Scientist: The target is a DUF721 domain-containing protein from the Patescibacteria group.

Target sequence: MEELKTYLARYKNLKAPHASTIKLLIQTVNDECGITLIEKNVSIRQGGVVLSCHPTVRSELLQNSTHIISLLHKKYNVRISFIR

Starting nanobody, numbered sequentially along the chain: QVQLQESGGGLVQAGGSLRLSCAASGITIRDHNMAWYRQTPGKQRERIAIIYSSGTTKYVDSVKGRFTISRDDAKNTMYLQMNSLIPEDTAVYYCNLGAVIDGWPELFWGRGTQVTVSS

Co-folded model of the target and the binder:
């Protein structure tokens, strides 16, 4: 938890659109699903997340999508409408 | 080419133990998350245990306390120690590895090993 808070503080000073949301998503997906993503695999569009990955990875991740969205909101106040 | 090969399955009496192995080739397991899944006919595969690259482990409730996932990076092999087996543990067990190859996330699967627990 402290490492993630430190990460957030440092990351807010770096200016890519949605970049902190993308990093938090990647961390949350790894922690909850064991799926490793990198930043180019994730796009933020219209309040949701669009994945660029193998269909089998997408299917496995989407089984947990409601849980991941809930955690992002509860832990980080990040609001994502969908993951696809 | 990445290949995962499970071994150690078989027939065992309830209350018994088995140790499953998953040998990997074509990839070094050290920096990857790996998991065990199981599947009974007509159902989706269920992830029952995962070992993260960090060494952290997680289990579903139905196996917690009875199964232990581990790995030996030097042998490039993941293990599942299965104790106190019950007939409900009867399934095909699959090894799984997640990786990012050339920027593209992938999941690799073994062919599975049958575990049958009899009363």

Colleague: Every structure and binding effect here is computed rather than measured.

Scientist: What does W104N do in the nanobody's CDR3?

Colleague: The starting design has no reliable placement on the target, so the partners of Trp104 are unknown. The mutant ranks lower. It cannot be placed either, leaving no contacts to explain the drop.

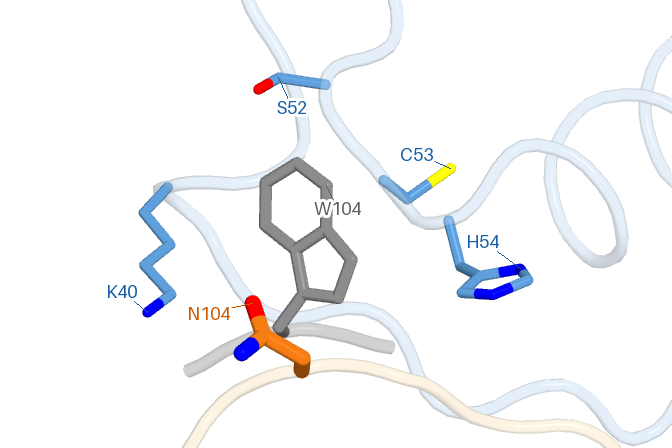
W104N beside target Lys40, Ser52, Cys53 and His54, with the old side chain gray, the new one orange and target residues blue. Dashes in these pictures mark polar contacts in a single prediction; the text goes by what most predictions agree on, which may be fewer bonds.

Scientist: And K58R, in CDR2?

Colleague: Lys58 likewise has no assignable contacts. Computed binding goes down, although the positive charge is preserved, and the pose stays uncertain. The starting design remains the parent, meaning the best so far and the basis of each new mutant.

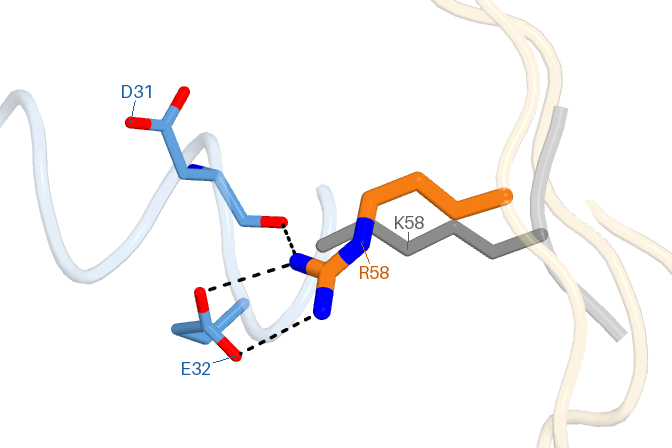
K58R with target Asp31 and Glu32.

Scientist: How about L107A, in CDR3?

Colleague: What Leu107 touches is unresolved in this parent. The mutant underperforms in silico, with no dependable structure to say why, so leucine stays.

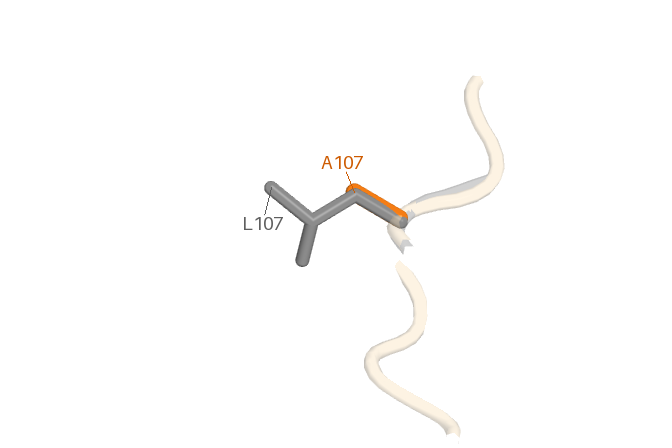
L107A, with the old binder laid onto the new pose and no target residue near enough to draw.

Scientist: What happens with W104D?

Colleague: This again replaces Trp104, whose partners are undefined. Computed binding goes up sharply, and the mutant becomes the parent. The nanobody now adopts a well-defined pose, with Asp104 hydrogen-bonding to target Asn41. Asparagine is similar in size and can also form hydrogen bonds, yet did not help, so the negative charge probably matters.

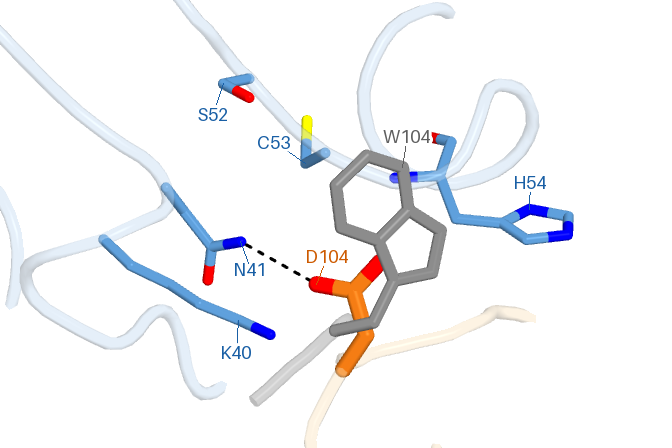
W104D with target Lys40, Asn41 and His54.

Scientist: And D104P at the same position?

Colleague: Asp104 supplies that bond to target Asn41. Proline is predicted to be very damaging. The pose becomes uncertain again, plausibly because proline offers neither the charge nor a hydrogen-bonding side chain, and also constrains the loop.

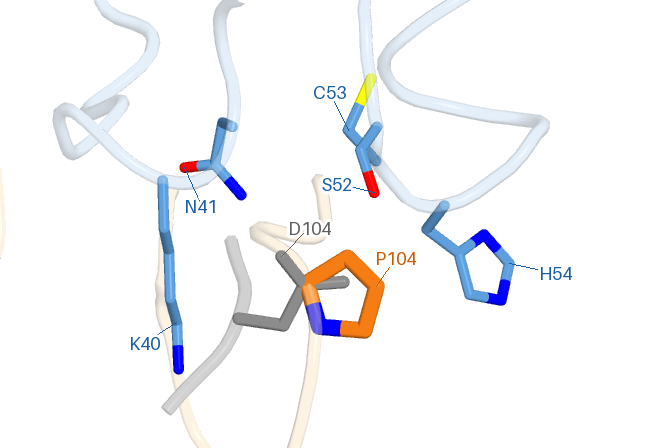
D104P with target Lys40, Asn41 and His54.

Scientist: What about E106V, further along CDR3?

Colleague: Glu106 hydrogen-bonds to target His54 and rests against it. The mutant ranks far higher, so Val106 joins Asp104 in the parent. Valine keeps the packing without the hydrogen bond. Elsewhere, binder Ile50 gains contact with target Cys33 and Gly34, and binder Lys58 forms a salt bridge with target Asp31, while binder Arg47 loses its bond to the Cys33 backbone. A compact nonpolar side chain may let the whole interface settle more snugly.

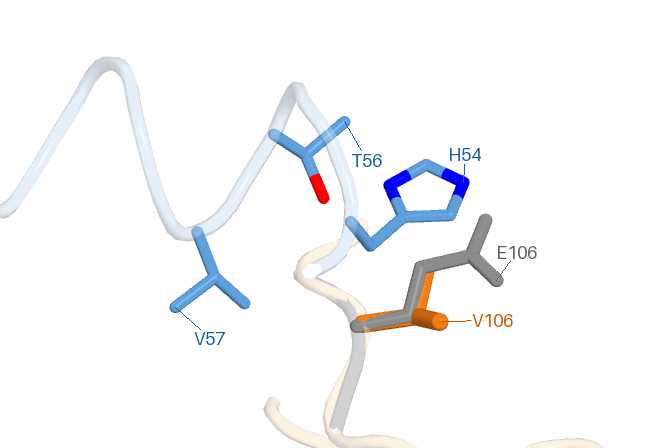
E106V with target His54, Thr56 and Val57.

Scientist: How does V106H compare?

Colleague: Val106 lies against target His54. With histidine, the nanobody is a much poorer predicted binder. His106 both touches and hydrogen-bonds to His54, and binder Arg47 regains its bond to the target's Cys33 backbone. However, binder Ile50 leaves Cys33, and binder Pro105 leaves target Asn41. As with glutamate, accommodating a larger polar residue seems to cost packing elsewhere.

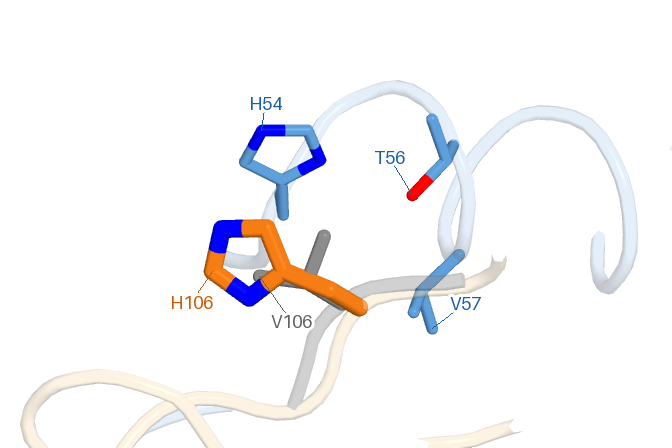
V106H with target His54, Thr56 and Val57.

Scientist: What does L107A do in the current parent?

Colleague: Here Leu107 nestles among target Ile35, Thr56, Val57 and Glu60, and its backbone hydrogen-bonds to Thr56. Computed binding goes down steeply. No reliable pose remains, probably because alanine's methyl group cannot fill this partly hydrophobic patch.

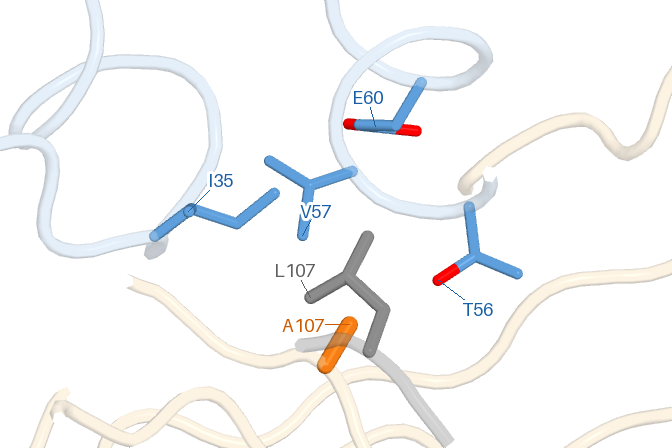
L107A with target Ile35, Thr56, Val57 and Glu60.

Scientist: And L107R?

Colleague: The leucine being replaced touches target Glu60 as well as Ile35, Thr56 and Val57. The mutant ranks far lower and cannot be placed with confidence. Arginine could in principle pair with the glutamate, but putting its charge against the nonpolar neighbors likely costs more.

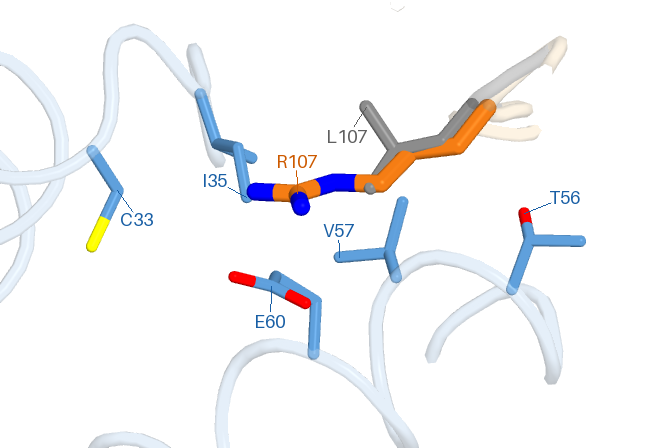
L107R laid onto the parent's pose, with target Ile35, Thr56, Val57 and Glu60.

Scientist: What about L107W?

Colleague: This puts a large aromatic where leucine meets the target's Ile35 and Val57 patch. It underperforms heavily in silico, with no settled binding mode. Hydrophobicity alone appears insufficient, and the indole may be too bulky.

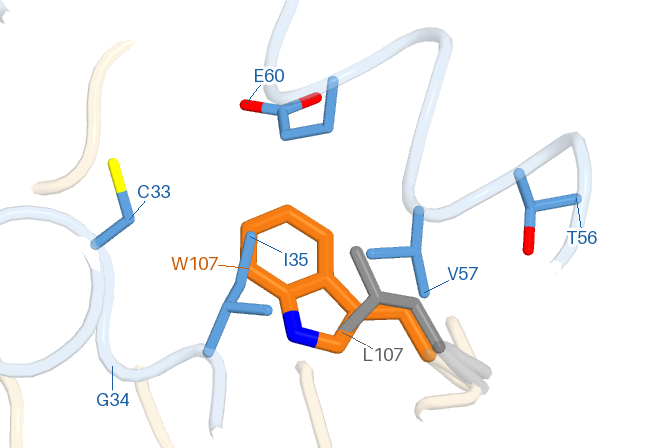
L107W with target Ile35, Thr56, Val57 and Glu60.

Scientist: In CDR1, what does N33Q do?

Colleague: Binder Asn33 hydrogen-bonds to the backbone of target Gly34. The substitution is predicted to be strongly damaging. Glutamine keeps that bond, but binder Tyr37 loses its packing against target Glu60, and binder Ile50 lifts off target Cys33 and Gly34. The extra methylene may hold the surfaces apart.

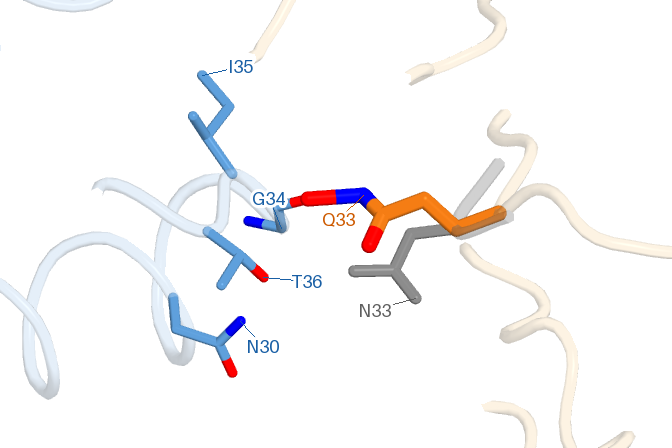
N33Q with target Asn30, Gly34, Ile35 and Thr36.

Scientist: And D102P, back in CDR3?

Colleague: Asp102 only grazes target Lys40. The mutant ranks much lower. Pro102 makes no lasting target contact, and the interface shifts. On the binder, Arg47, Tyr52 and Val100 gain contacts, but Ile50 loses target Cys33 and Lys58 loses its salt bridge to target Asp31. Proline may reshape the loop, though the local contacts do not explain so large a drop.

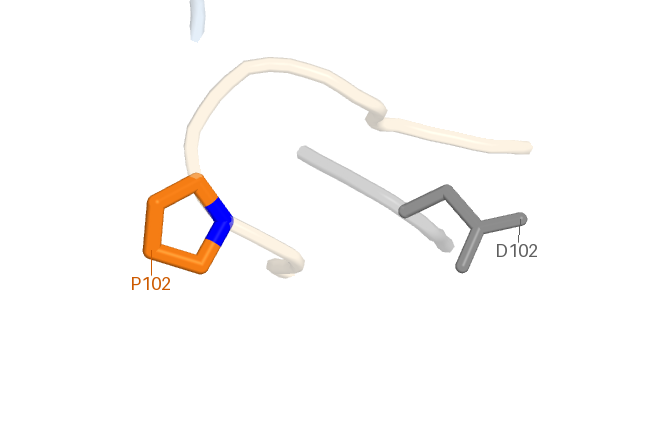
D102P, with the old binder laid onto the new pose and no target residue near enough to draw.

Scientist: How does L107F fare?

Colleague: Leu107 spans target Ile35, Thr56, Val57 and Glu60. Phenylalanine makes a far poorer predicted binder. It retains Ile35, Glu60 and the backbone bond to Thr56, but no longer packs against Thr56 or Val57. Binder Pro105 shifts from target Asn41 to Ile35, and binder Ile50 loses target Cys33. A flat ring seems to fit this patch less well than a branched aliphatic chain.

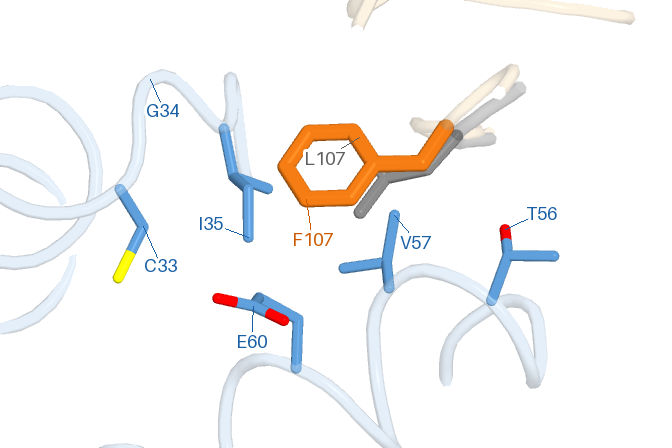
L107F with target Ile35, Thr56, Val57 and Glu60.

Scientist: What about N33K?

Colleague: The parent's Asn33 has its hydrogen bond to the target's Gly34 backbone. Computed binding goes down by a wide margin. Lysine keeps the bond and also leans on Gly34, but binder Tyr37 loses both its hydrogen bond and its packing with target Glu60. Binder Arg47 switches from the backbone of target Glu32 to that of Cys33. Like glutamine, lysine may be too long to make the bond without disturbing its neighbors.

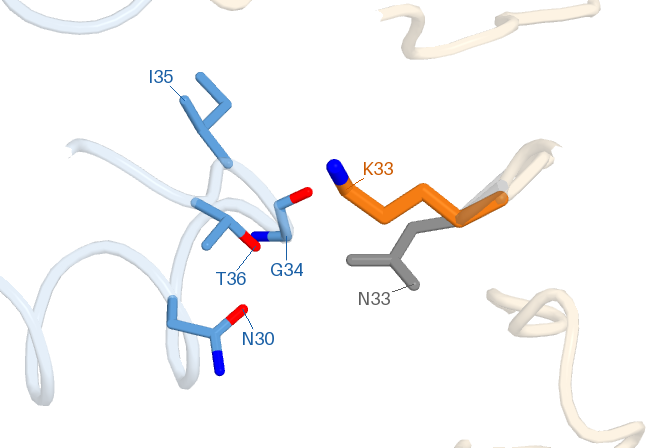
N33K with target Asn30, Gly34, Ile35 and Thr36.

Scientist: And Y52W, in CDR2?

Colleague: Tyr52 hydrogen-bonds to the backbones of target Asn30 and Asp31, and lies against Asn30 and Gly34. The mutant outperforms the parent in silico and takes its place. Trp52 hydrogen-bonds to Asn30 and covers Asp31 as well as Asn30 and Gly34. Binder Arg47 gains a bond to target Asn64, binder Lys58 moves its salt bridge from target Asp31 to Glu32, and binder Pro105 loses target Val57. The broader ring probably covers this helix end better while still offering a hydrogen bond donor.

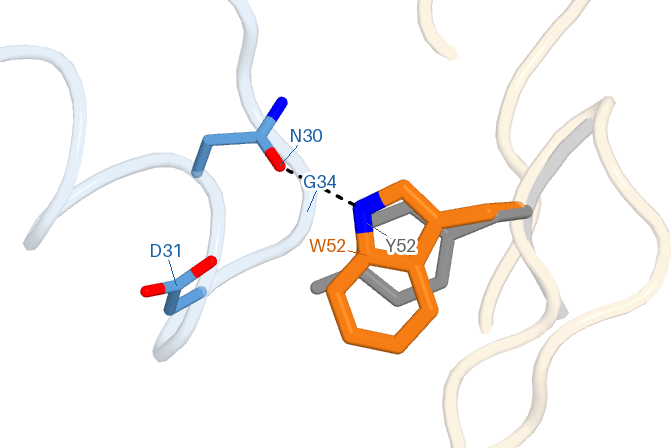
Y52W with target Asn30, Asp31 and Gly34.

Scientist: What does P105R do in CDR3?

Colleague: Pro105 sits against target Leu37 and Asn41. Arginine is predicted to be highly damaging, and the pose is no longer trustworthy. Proline likely provides both compact packing and a loop shape that a long, flexible, charged residue cannot maintain.

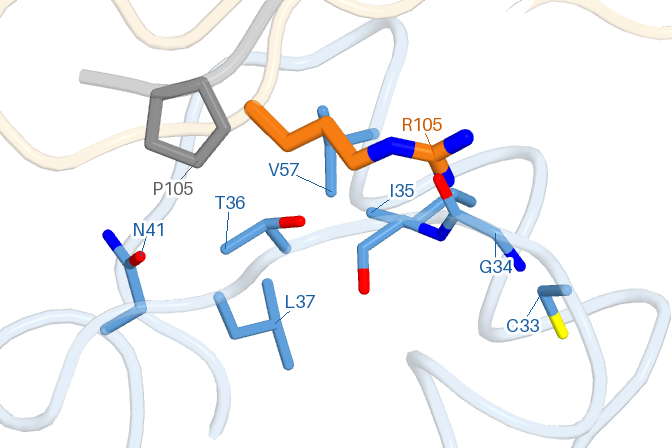
P105R laid onto the parent's pose, with target Ile35, Leu37, Asn41 and Val57.

Scientist: How about V106L?

Colleague: The partner of Val106 is still target His54. This mutant ranks lower. Leucine keeps that contact and binder Pro105 gains one with target Thr36, but binder Asp104 loses its bond to target Asn41. Even a nonpolar residue larger than valine may nudge the loop out of position.

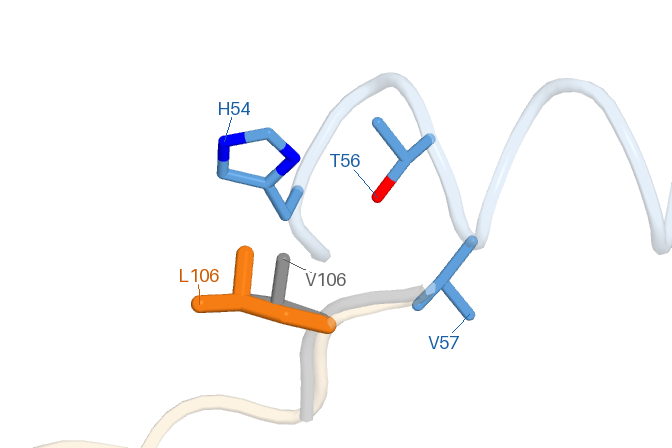
V106L with target His54, Thr56 and Val57.

Scientist: And W52R?

Colleague: Trp52 covers target Asn30, Asp31 and Gly34 and hydrogen-bonds to Asn30. Computed binding goes down. Arg52 bonds to the Asp31 backbone but provides none of the ring's packing. Binder Lys58 loses its own bond to that backbone and comes to lie against target Asp31 and Glu32. Aromatic coverage seems more useful here than added positive charge.

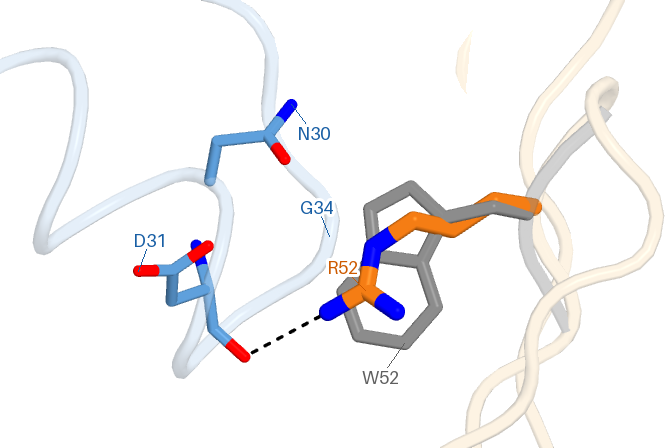
W52R with target Asn30, Asp31 and Gly34.

Scientist: What happens with L107K?

Colleague: Leu107 still fills the space among target Ile35, Thr56, Val57 and Glu60. The mutant is a much poorer predicted binder and has no convincing pose. As with arginine, a long charged chain probably cannot stand in for leucine's nonpolar fit.

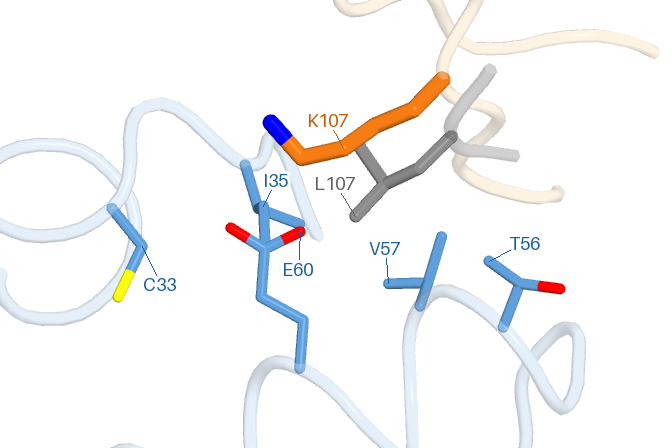
L107K with target Ile35, Thr56, Val57 and Glu60.

Scientist: Which design is best overall?

Colleague: The one carrying Y52W+W104D+E106V, which ranks far higher than the start and has a confidently predicted interface.

Final sequence: QVQLQESGGGLVQAGGSLRLSCAASGITIRDHNMAWYRQTPGKQRERIAIIWSSGTTKYVDSVKGRFTISRDDAKNTMYLQMNSLIPEDTAVYYCNLGAVIDGDPVLFWGRGTQVTVSS

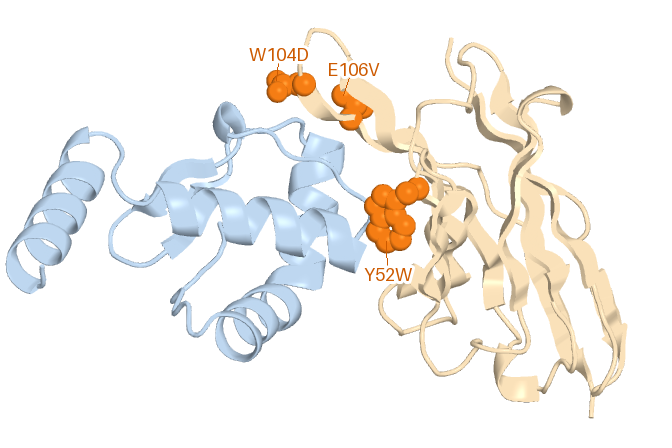
The whole final complex, with the target pale blue, the binder pale orange and side chains that differ from the start as orange spheres.

Scientist: So what does this target want from a binder?

Colleague: The predictions favor a closely fitted CDR3: an acidic Asp104 bonding to target Asn41, a rigid Pro105 against target Leu37 and Asn41, and a small nonpolar Val106 on target His54. Beside them, the branched Leu107 fills the target's Ile35, Thr56, Val57 and Glu60 patch, where smaller, aromatic and positively charged replacements all rank far lower.

In the other loops, they favor a short polar Asn33 at the target's Gly34 backbone, a broad aromatic Trp52 over target Asn30 and Asp31, and Lys58 paired with target Glu32. The modelled interface also uses binder Ile50 against target Cys33 and Gly34, framework Tyr37 and Arg47 at target Glu60, and framework Gln44 at the target's Gln63 backbone, though no substitution tests these directly.

The predictions argue against longer side chains at binder positions 33 and 106, proline at 102 or 104, and arginine at 52 or 105. They generally favor preserving the fit across the interface over adding a local hydrogen bond or charge at its expense.